# Nanobody variants against a pomegranate DUF4219 protein

The target is a DUF4219 domain-containing protein from Punica granatum.

Target sequence: MEAGSSSFPSMAPPMFDGENYQAWVVKMIAYMEGCDLWEVLENDYEVAPLHENPTMNQIKYYKEMTTRKAKVKSCLFATVSPTIFTRIMRYGSAKAIWDFLKSEYEID

Starting nanobody (both chains are numbered sequentially): EVQLVESGGGLVQPGGSLRLSCAASGRTLRINLRGWFRQAPGKGRELVASIFRSRSLTYYPDSVEGRFTISRDNAKRMVYLQMNSLRAEDTAVYYCAANIYGPYGGKADYWGQGTQVTVSS

Folding the sequences together gives this model.
């Protein structure tokens, strides 16, 4: 009785080959919501470098946000086709990749 | 058709407290109330508190850390800012911020009209 039932799903992320962006983006948002990662793109505040003598809350925020942004970037790199990867591999942030995919593939 | 309404501003003496509220109204069900910004005369908007839905993660810049506390009530579509130990440099118009995502990942950002906080003797 293991099929798709008990815990947070370990489903594979939806792959994107450049076709049908609208179906893919709905699936990818749902996937990231299930992984507690979507809010990172939803709230797109900059993560400023820690200053000298940061508070414990500032350290917690920095580490959590930095980790989540890296996970989203990794996910996007891993789910696109090799052709699309060569177009996005130079972007430094998950947000930049996300916006690029939208602008290039949402229509046409 | 989405409105954010801030309230609770006013004139207060240094060392005093105020509690700001922001209410979201309108037909949309998917509004994300995400934080508070402020704008003093002649300056740009500055973040003073942010809150993420997950894990109750919050952020405050040094200027308000330890004095301001953000909270959210998703059922009532409200976000709050408790401001204690107010100083003259906290004088500003305070705005709440929200966003709405469409079904295909489109994002719209919303701001309220702002509420004035004045800290003076």
């Amino acid at each position: 009785m293991e099929a798709g039932s008990s815990s947070f799903p370990s489903m594979a992320p939806p792959m994107f080959d450049g076709e049908n962006y609208q179906a893919w983006v709905v699936k990818m948002i749902a996937y990231m919501e299930g992984c507690d990662l979507w809010e990172v793109l939803e709230n797109d505040y900059e993560v400023a470098p820690l200053h000298e003598n940061p508070t414990m809350n500032q350290i917690k925020y920095y580490k959590e946000m930095t980790t989540r942004k890296a996970k989203v970037k990794s996910c996007l790199f891993a789910t696109v086709s090799p052709t699309i990867f060569t177009r996005i591999m130079r972007y430094g942030s998950a947000k930049a990749i996300w916006d690029f995919l939208k602008s290039e593939y949402e229509i046409d | 058709e989405v409105q954010l309404v801030e309230s609770g501003g006013g004139l207060v003496q240094p060392g005093g407290s105020l509690r700001l509220s922001c209410a979201a109204s309108g037909r949309t069900l998917r509004i994300n109330l995400r934080g508070w910004f402020r704008q003093a005369p002649g300056k740009g908007r500055e973040l003073v508190a942010s809150i993420f839905r997950s894990r109750s993660l919050t952020y405050y810049p040094d200027s308000v850390e330890g004095r301001f506390t953000i909270s959210r009530d998703n059922a009532k579509r409200m976000v709050y800012l408790q401001m204690n130990s107010l100083r003259a440099e906290d004088t500003a118009v305070y705005y709440c911020a929200a966003n709405i995502y469409g079904p295909y990942g489109g994002k719209a950002d919303y701001w309220g009209q702002g509420t004035q906080v004045t800290v003076s003797s």

All structures and binding outcomes here are computed predictions, not assay results.

## Asn32→Tyr and Tyr101→Lys

In the binder's CDR1, Asn32 rests against target Glu42 and hydrogen-bonds to Asn43. In CDR3, Tyr101 lies against target Trp38 and Glu42 and hydrogen-bonds to the Leu41 backbone.

This variant is predicted to perform far worse than the incumbent, the best design so far. It has no reliable pose, and neither mutation can be singled out.

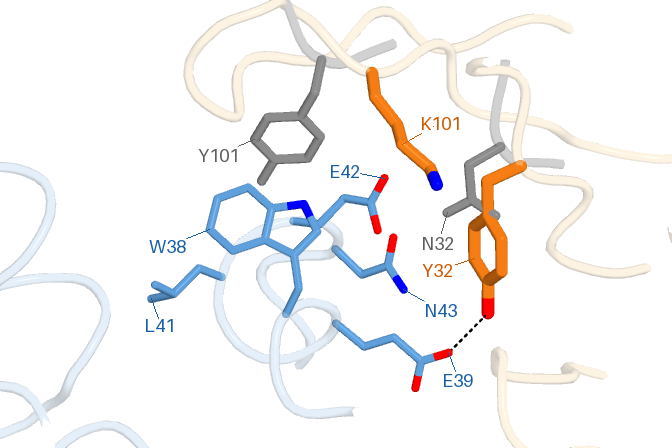
Asn32→Tyr and Tyr101→Lys near target Trp38, Leu41, Glu42 and Asn43, with old side chains gray, new ones orange and target residues blue. Each close-up shows one of several predicted models, with close polar atoms joined by dashes; only those that persist from model to model count as bonds in the text.

## Arg34→Tyr and Tyr101→Gln

Binder Arg34, in CDR1, lies against target Tyr45 and hydrogen-bonds to it. It changes along with Tyr101, the CDR3 ring beside target Trp38.

The mutations reduce predicted affinity. The new contacts are uncertain, but losing arginine's positive charge may be costly on this acidic surface.

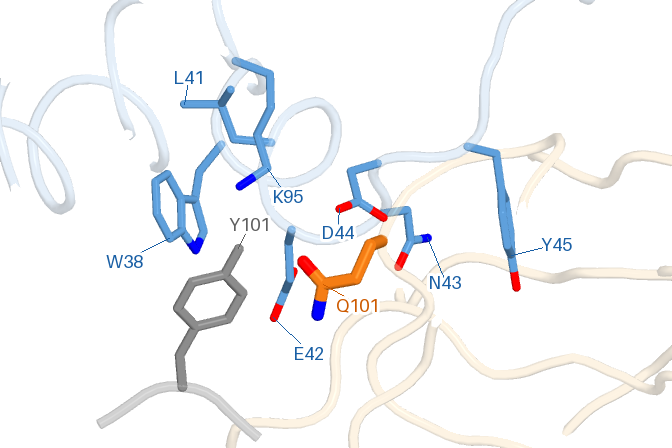
Tyr101→Gln near target Trp38, Leu41 and Glu42, with the designs superimposed.

## Leu33→Ile and Phe52→Ile

Binder Leu33, in CDR1, has no lasting target contact. Phe52, in CDR2, nestles among target Glu39, Asn43, Tyr61 and Met65.

With both isoleucines, the modelled complex is weaker. No dependable pose emerges, though a smaller, branched side chain plausibly covers less of this patch than Phe52's ring.

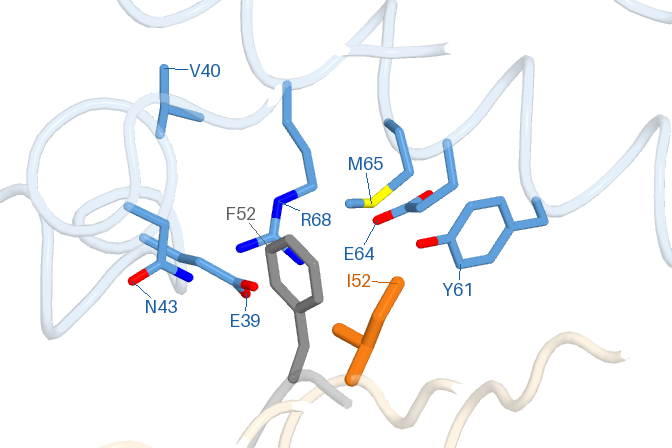
Phe52→Ile among target Glu39, Asn43, Tyr61 and Met65.

## Arg55→Gly and Tyr101→Lys

Binder Arg55, in CDR2, forms salt bridges with target Asp36 and Glu64 but sits near the like-charged Arg68. Tyr101 again gives up the ring that lies against target Trp38 and Glu42.

The variant is predicted to outperform the incumbent and replaces it. The pose shifts, leaving Gly55 without steady contact and Lys101 grazing target Asn43 and Tyr45. Binder Ser56 gains hydrogen bonds to target Asp36 and Arg68, and binder Asn32 gains one to Glu39. Relieving repulsion from Arg68 may help, although the mutations' contributions cannot be separated.

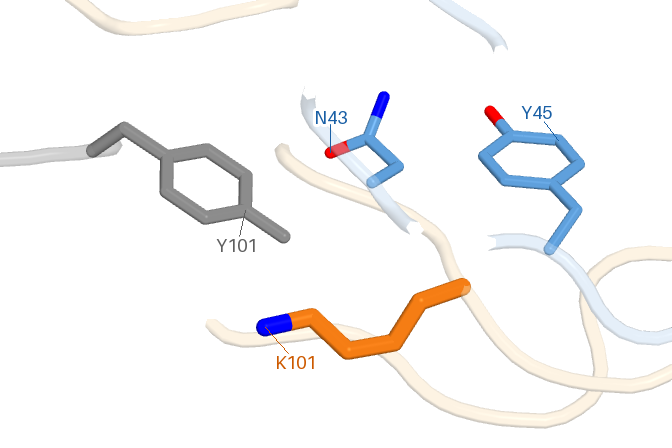
Tyr101→Lys near target Asn43 and Tyr45, with the designs superimposed.

## Arg34→Ser and Tyr59→Thr

In the new incumbent, Arg34 forms a salt bridge with target Glu39 and a hydrogen bond with Tyr45. Binder Tyr59, in CDR2, leans on Gln58 and Tyr61 of a target helix.

The pair sharply lowers predicted affinity. The binder's placement is unresolved, but both replacements are probably too short to preserve those contacts.

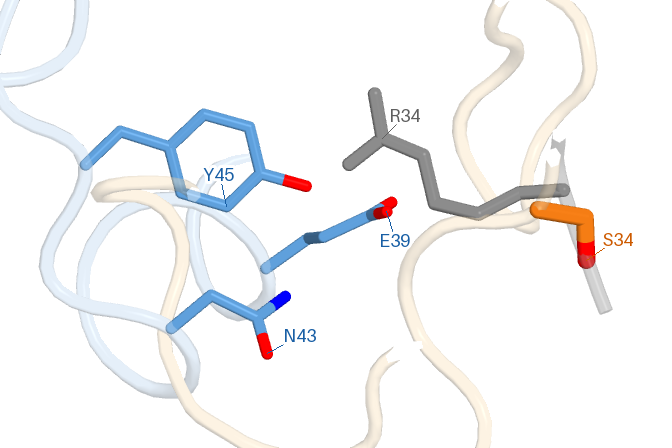
Arg34→Ser near target Glu39 and Tyr45, with the designs superimposed.

## Tyr59→Gly and Tyr104→Arg

Binder Tyr59 covers target Gln58 and Tyr61, while Tyr104, in CDR3, touches target Ala48 and hydrogen-bonds to its backbone.

With these mutations, the complex is expected to be much weaker. It lacks a trustworthy pose. Glycine removes the side chain at 59 altogether, which could be costly, though Arg104 may also contribute.

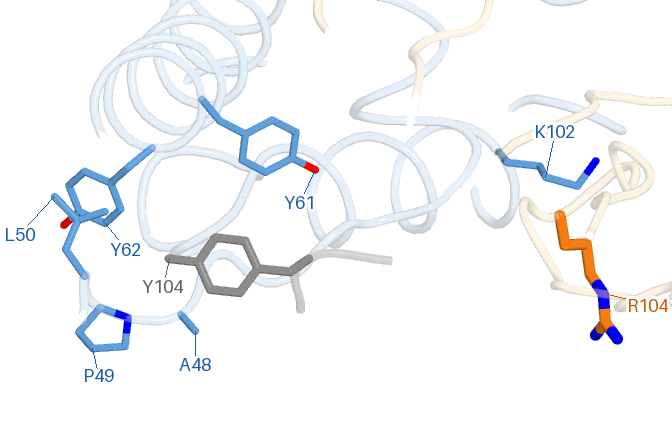
Tyr104→Arg near target Ala48, Pro49 and Leu50, with the designs superimposed.

## Asn32→Tyr and Arg34→Met

Both binder residues engage target Glu39, Asn32 through a hydrogen bond and Arg34 through a salt bridge. Arg34 also bonds to target Tyr45.

The variant performs far worse than the incumbent in the prediction, with no settled pose. Methionine keeps much of arginine's length but not its charge, so lost polar pairing is a possible cause.

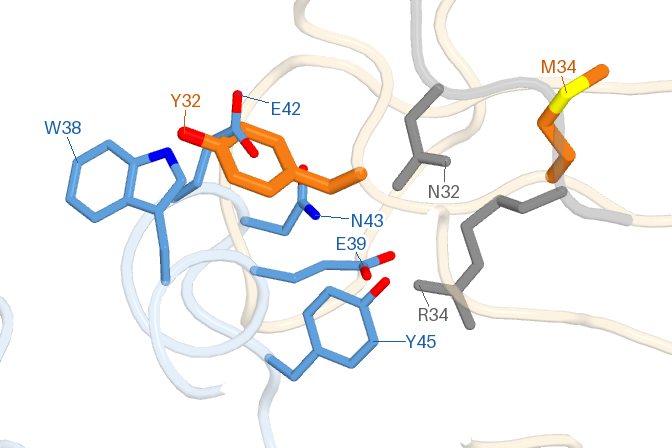
Asn32→Tyr and Arg34→Met near target Glu39 and Tyr45, with the designs superimposed.

## Asn32→Asp and Leu57→Arg

Binder Asn32 hydrogen-bonds to target Glu39. Leu57, in CDR2, lies along a target helix, touching Lys60, Tyr61, Glu64, Met65 and Arg68.

The mutations greatly reduce computed affinity. No pose is reliable, but in the incumbent's arrangement Asp32 would face an acid, and Arg57 would put charge on a partly hydrophobic patch flanked by basic residues.

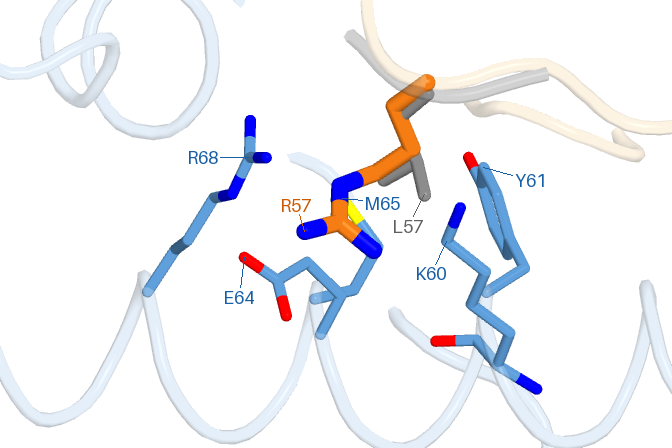
Leu57→Arg beside target Lys60, Tyr61, Met65 and Arg68, with the designs superimposed.

## Leu33→Ile and Ile100→Phe

Binder Leu33 makes no steady target contact, and Ile100, in CDR3, only brushes target Asn43.

With both changes, the predicted complex is much tighter, and this variant becomes the incumbent. Ile33 still makes no steady contact, and Phe100 merely grazes target Tyr45. New hydrogen bonds appear elsewhere: binder Asn32 to target Tyr45, and backbone bonds from binder Ser54 to Glu39 and from Lys101 to Glu46. The mutated residues' own contacts do not explain the gain, so one or both may act by repositioning the loops.

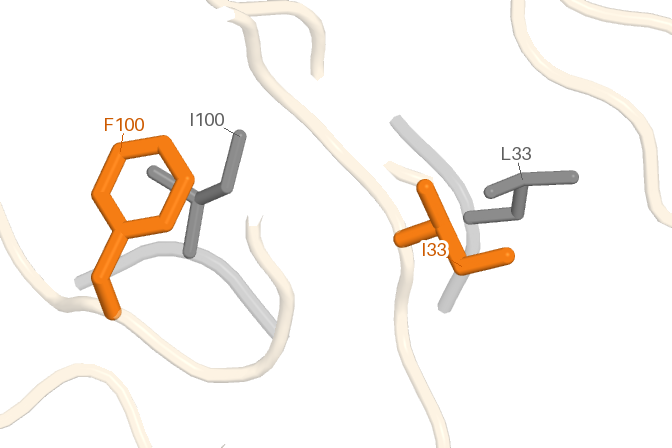
Leu33→Ile and Ile100→Phe, with no target residue close enough to be drawn.

## Asn32→Tyr and Phe52→Ile

Binder Asn32 now hydrogen-bonds to target Tyr45, and Phe52 contacts target Glu39, Val40, Tyr45 and Met65.

This form is predicted to fare worse than the incumbent. Tyr32 lies against target Glu42 instead, and Ile52 retains only Met65. Binder Arg34 trades its contact with Tyr45 for a salt bridge to Glu39, while Ser54 and Ser56 each lose a hydrogen bond. Ile52's smaller footprint again suggests that the ring matters, though Tyr32 may share the blame.

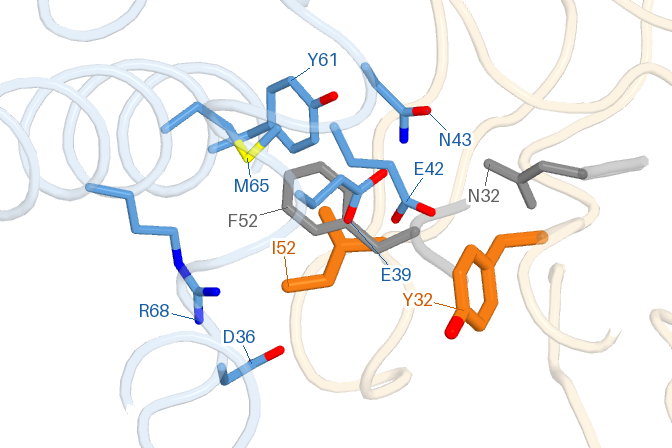
Asn32→Tyr and Phe52→Ile near target Glu39, Glu42 and Met65.

## Asn32→Tyr and Ser54→Arg

Binder Asn32 bonds to target Tyr45. Ser54, in CDR2, hydrogen-bonds to target Asp36 and has a backbone hydrogen bond with Glu39.

The pair cuts predicted affinity steeply. Tyr32 again meets target Glu42, while Arg54 lies against Asp36 and reaches the Glu33 backbone. Binder Arg34, Phe52 and Lys101 lose their packing against target Tyr45, Val40 and Glu46, respectively. The bulkier side chains may prevent close seating.

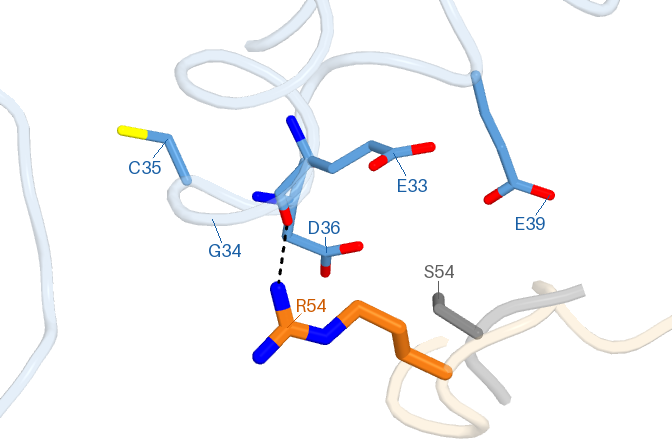
Ser54→Arg near target Glu33, Asp36 and Glu39.

## Leu29→Phe and Ser54→Arg

Binder Leu29, in CDR1, has no persistent target contact, whereas Ser54 bonds to target Asp36 and Glu39.

With these mutations, the modelled complex is far weaker. Phe29 stays out of steady contact. Arg54 forms a salt bridge with target Asp36 and bonds to the Glu33 backbone, but binder Asn32 and Arg34 lose Tyr45, and Phe52 loses Val40. A new charge pair apparently cannot make up for disturbing the surrounding fit.

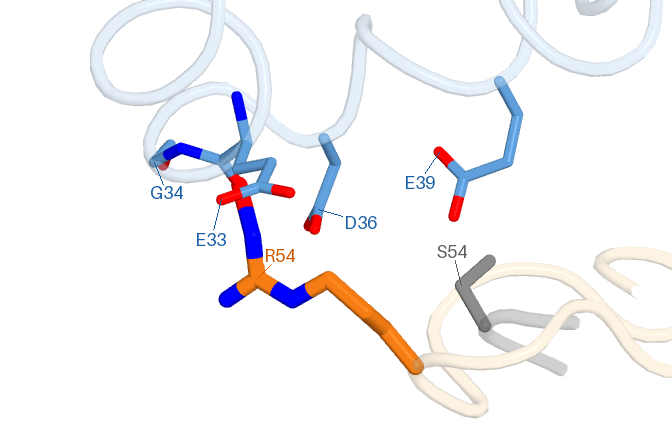
Ser54→Arg beside target Glu33, Gly34, Asp36 and Glu39.

## Asn32→Tyr and Phe100→Val

Both binder residues meet target Tyr45, Asn32 by a hydrogen bond and Phe100 only lightly.

The variant's predicted performance falls below the incumbent's. Tyr32 has no steady contact, and Val100 skims target Asn43 and Tyr45. Binder Arg34 gains contact with Glu39, but Ser54 loses its backbone bond there and Lys101 lets go of Glu46. This fits an indirect supporting role for Phe100, without isolating it.

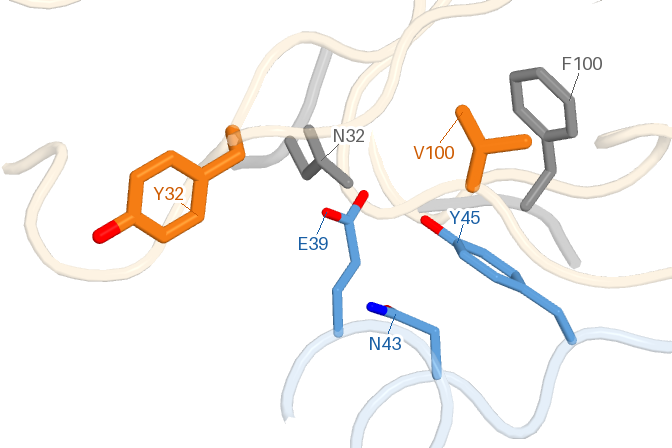
Asn32→Tyr and Phe100→Val near target Glu39, Asn43 and Tyr45.

## Ser54→Arg and Gly106→Asp

Binder Ser54 bonds to target Asp36 and Glu39, while Gly106, in CDR3, has no stable contact.

The mutations strongly reduce expected affinity. Asp106 makes no steady contact, and Arg54 again touches target Asp36 and the Glu33 backbone. Binder Asn32 switches to Glu42 and Phe52 picks up Arg68, but Arg34 loses Tyr45 and Phe52 loses Val40. Those two losses recur with every Arg54 variant, suggesting that arginine is too large here.

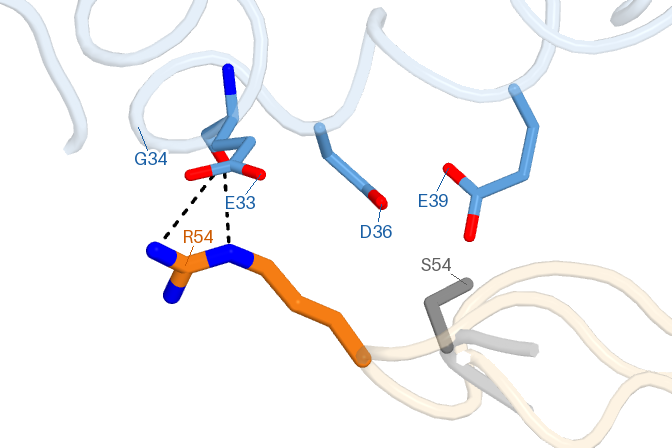
Ser54→Arg with target Glu33, Asp36 and Glu39.

## Ser56→Glu and Leu57→Gln

In the binder's CDR2, Ser56 hydrogen-bonds to target Asp36 and Arg68, and Leu57 rests on target Tyr61, Glu64, Met65 and Arg68.

With both replaced, the computed complex is much weaker and its pose uncertain. Glu56 might be repelled by Asp36, and the polar Gln57 probably suits Tyr61 and Met65 less well than leucine.

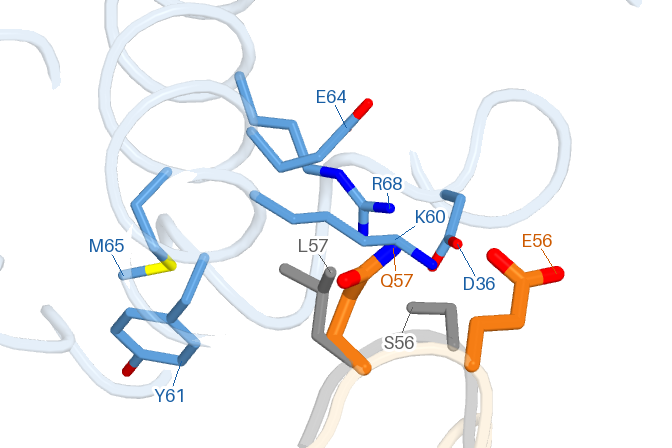
Ser56→Glu and Leu57→Gln near target Asp36, Tyr61, Met65 and Arg68, with the designs superimposed.

## Arg34→Met and Gly105→Thr

Binder Arg34 lies against target Tyr45, and Gly105, in CDR3, makes no lasting contact.

This variant is predicted to do far worse than the incumbent. The pose moves, and neither new residue holds the target. Binder Asp62 gains contact with target Thr55, but Asn32 loses its bond to Tyr45, Phe52 leaves Val40, and Thr58 loses its backbone bond with Asn57. Arg34 may anchor the pose, though threonine could also constrain CDR3.

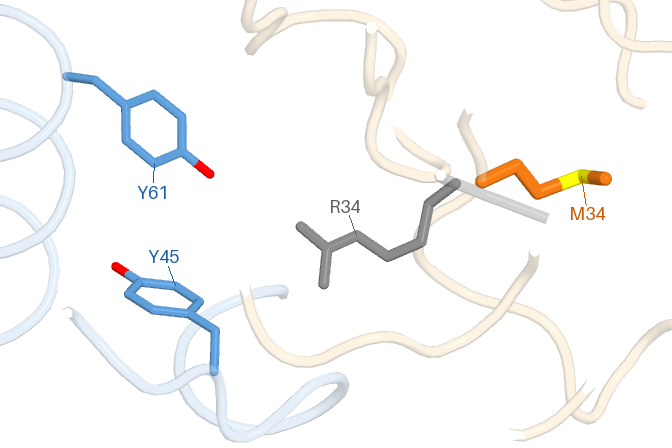
Arg34→Met near target Tyr45 and Tyr61.

## Arg34→His and Gly102→Arg

Binder Arg34 contacts target Tyr45, while Gly102, in CDR3, just grazes target Glu46.

The pair greatly lowers predicted affinity, and no credible pose results. Histidine lacks arginine's reach and dependable charge, and replacing glycine may distort CDR3.

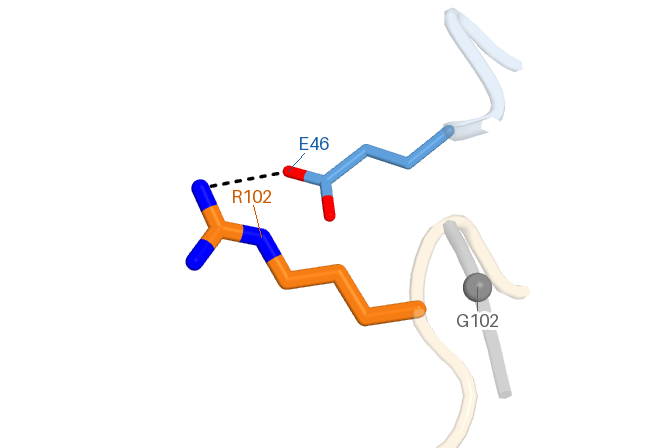
Gly102→Arg near target Glu46, with the designs superimposed.

## Final design

The best design carries Leu33→Ile, Arg55→Gly, Ile100→Phe and Tyr101→Lys. It is predicted to bind far better than the starting nanobody, with moderate confidence in the modelled interface.

Final sequence: EVQLVESGGGLVQPGGSLRLSCAASGRTLRINIRGWFRQAPGKGRELVASIFRSGSLTYYPDSVEGRFTISRDNAKRMVYLQMNSLRAEDTAVYYCAANFKGPYGGKADYWGQGTQVTVSS

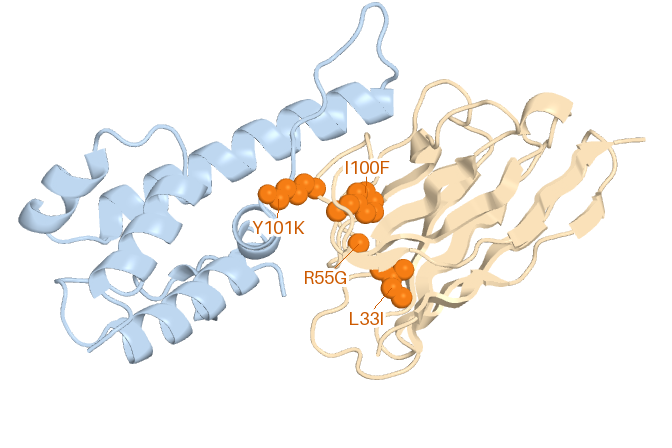
The final complex, with the target pale blue, the binder pale orange and the mutated side chains as orange spheres.

## What this target wants from a binder

The predictions favor an interface carried by CDR2: aromatic Phe52 against target Val40, Tyr45 and Met65, hydrophobic Leu57 on Tyr61 and Met65, and aromatic Tyr59 on Gln58 and Tyr61. Small polar serines at binder positions 54 and 56 bond to target Asp36, with Gly55 between them. Framework Tyr60, Asp62 and Glu65 extend the binder's contact to target His51, Thr55 and Gln58.

They also favor compact, polar Asn32 and long, basic Arg34 at target Tyr45, and positive Lys101 beside target Asp44 and Glu46. Binder Ile33 and Phe100 are worth keeping together despite making little contact.

Mutations were always paired, so individual effects remain inferences. On that basis, the predictions argue against tyrosine at binder position 32, replacing Arg34, arginine at 54, polar or charged residues at 57, and losing the rings at 52 and 59.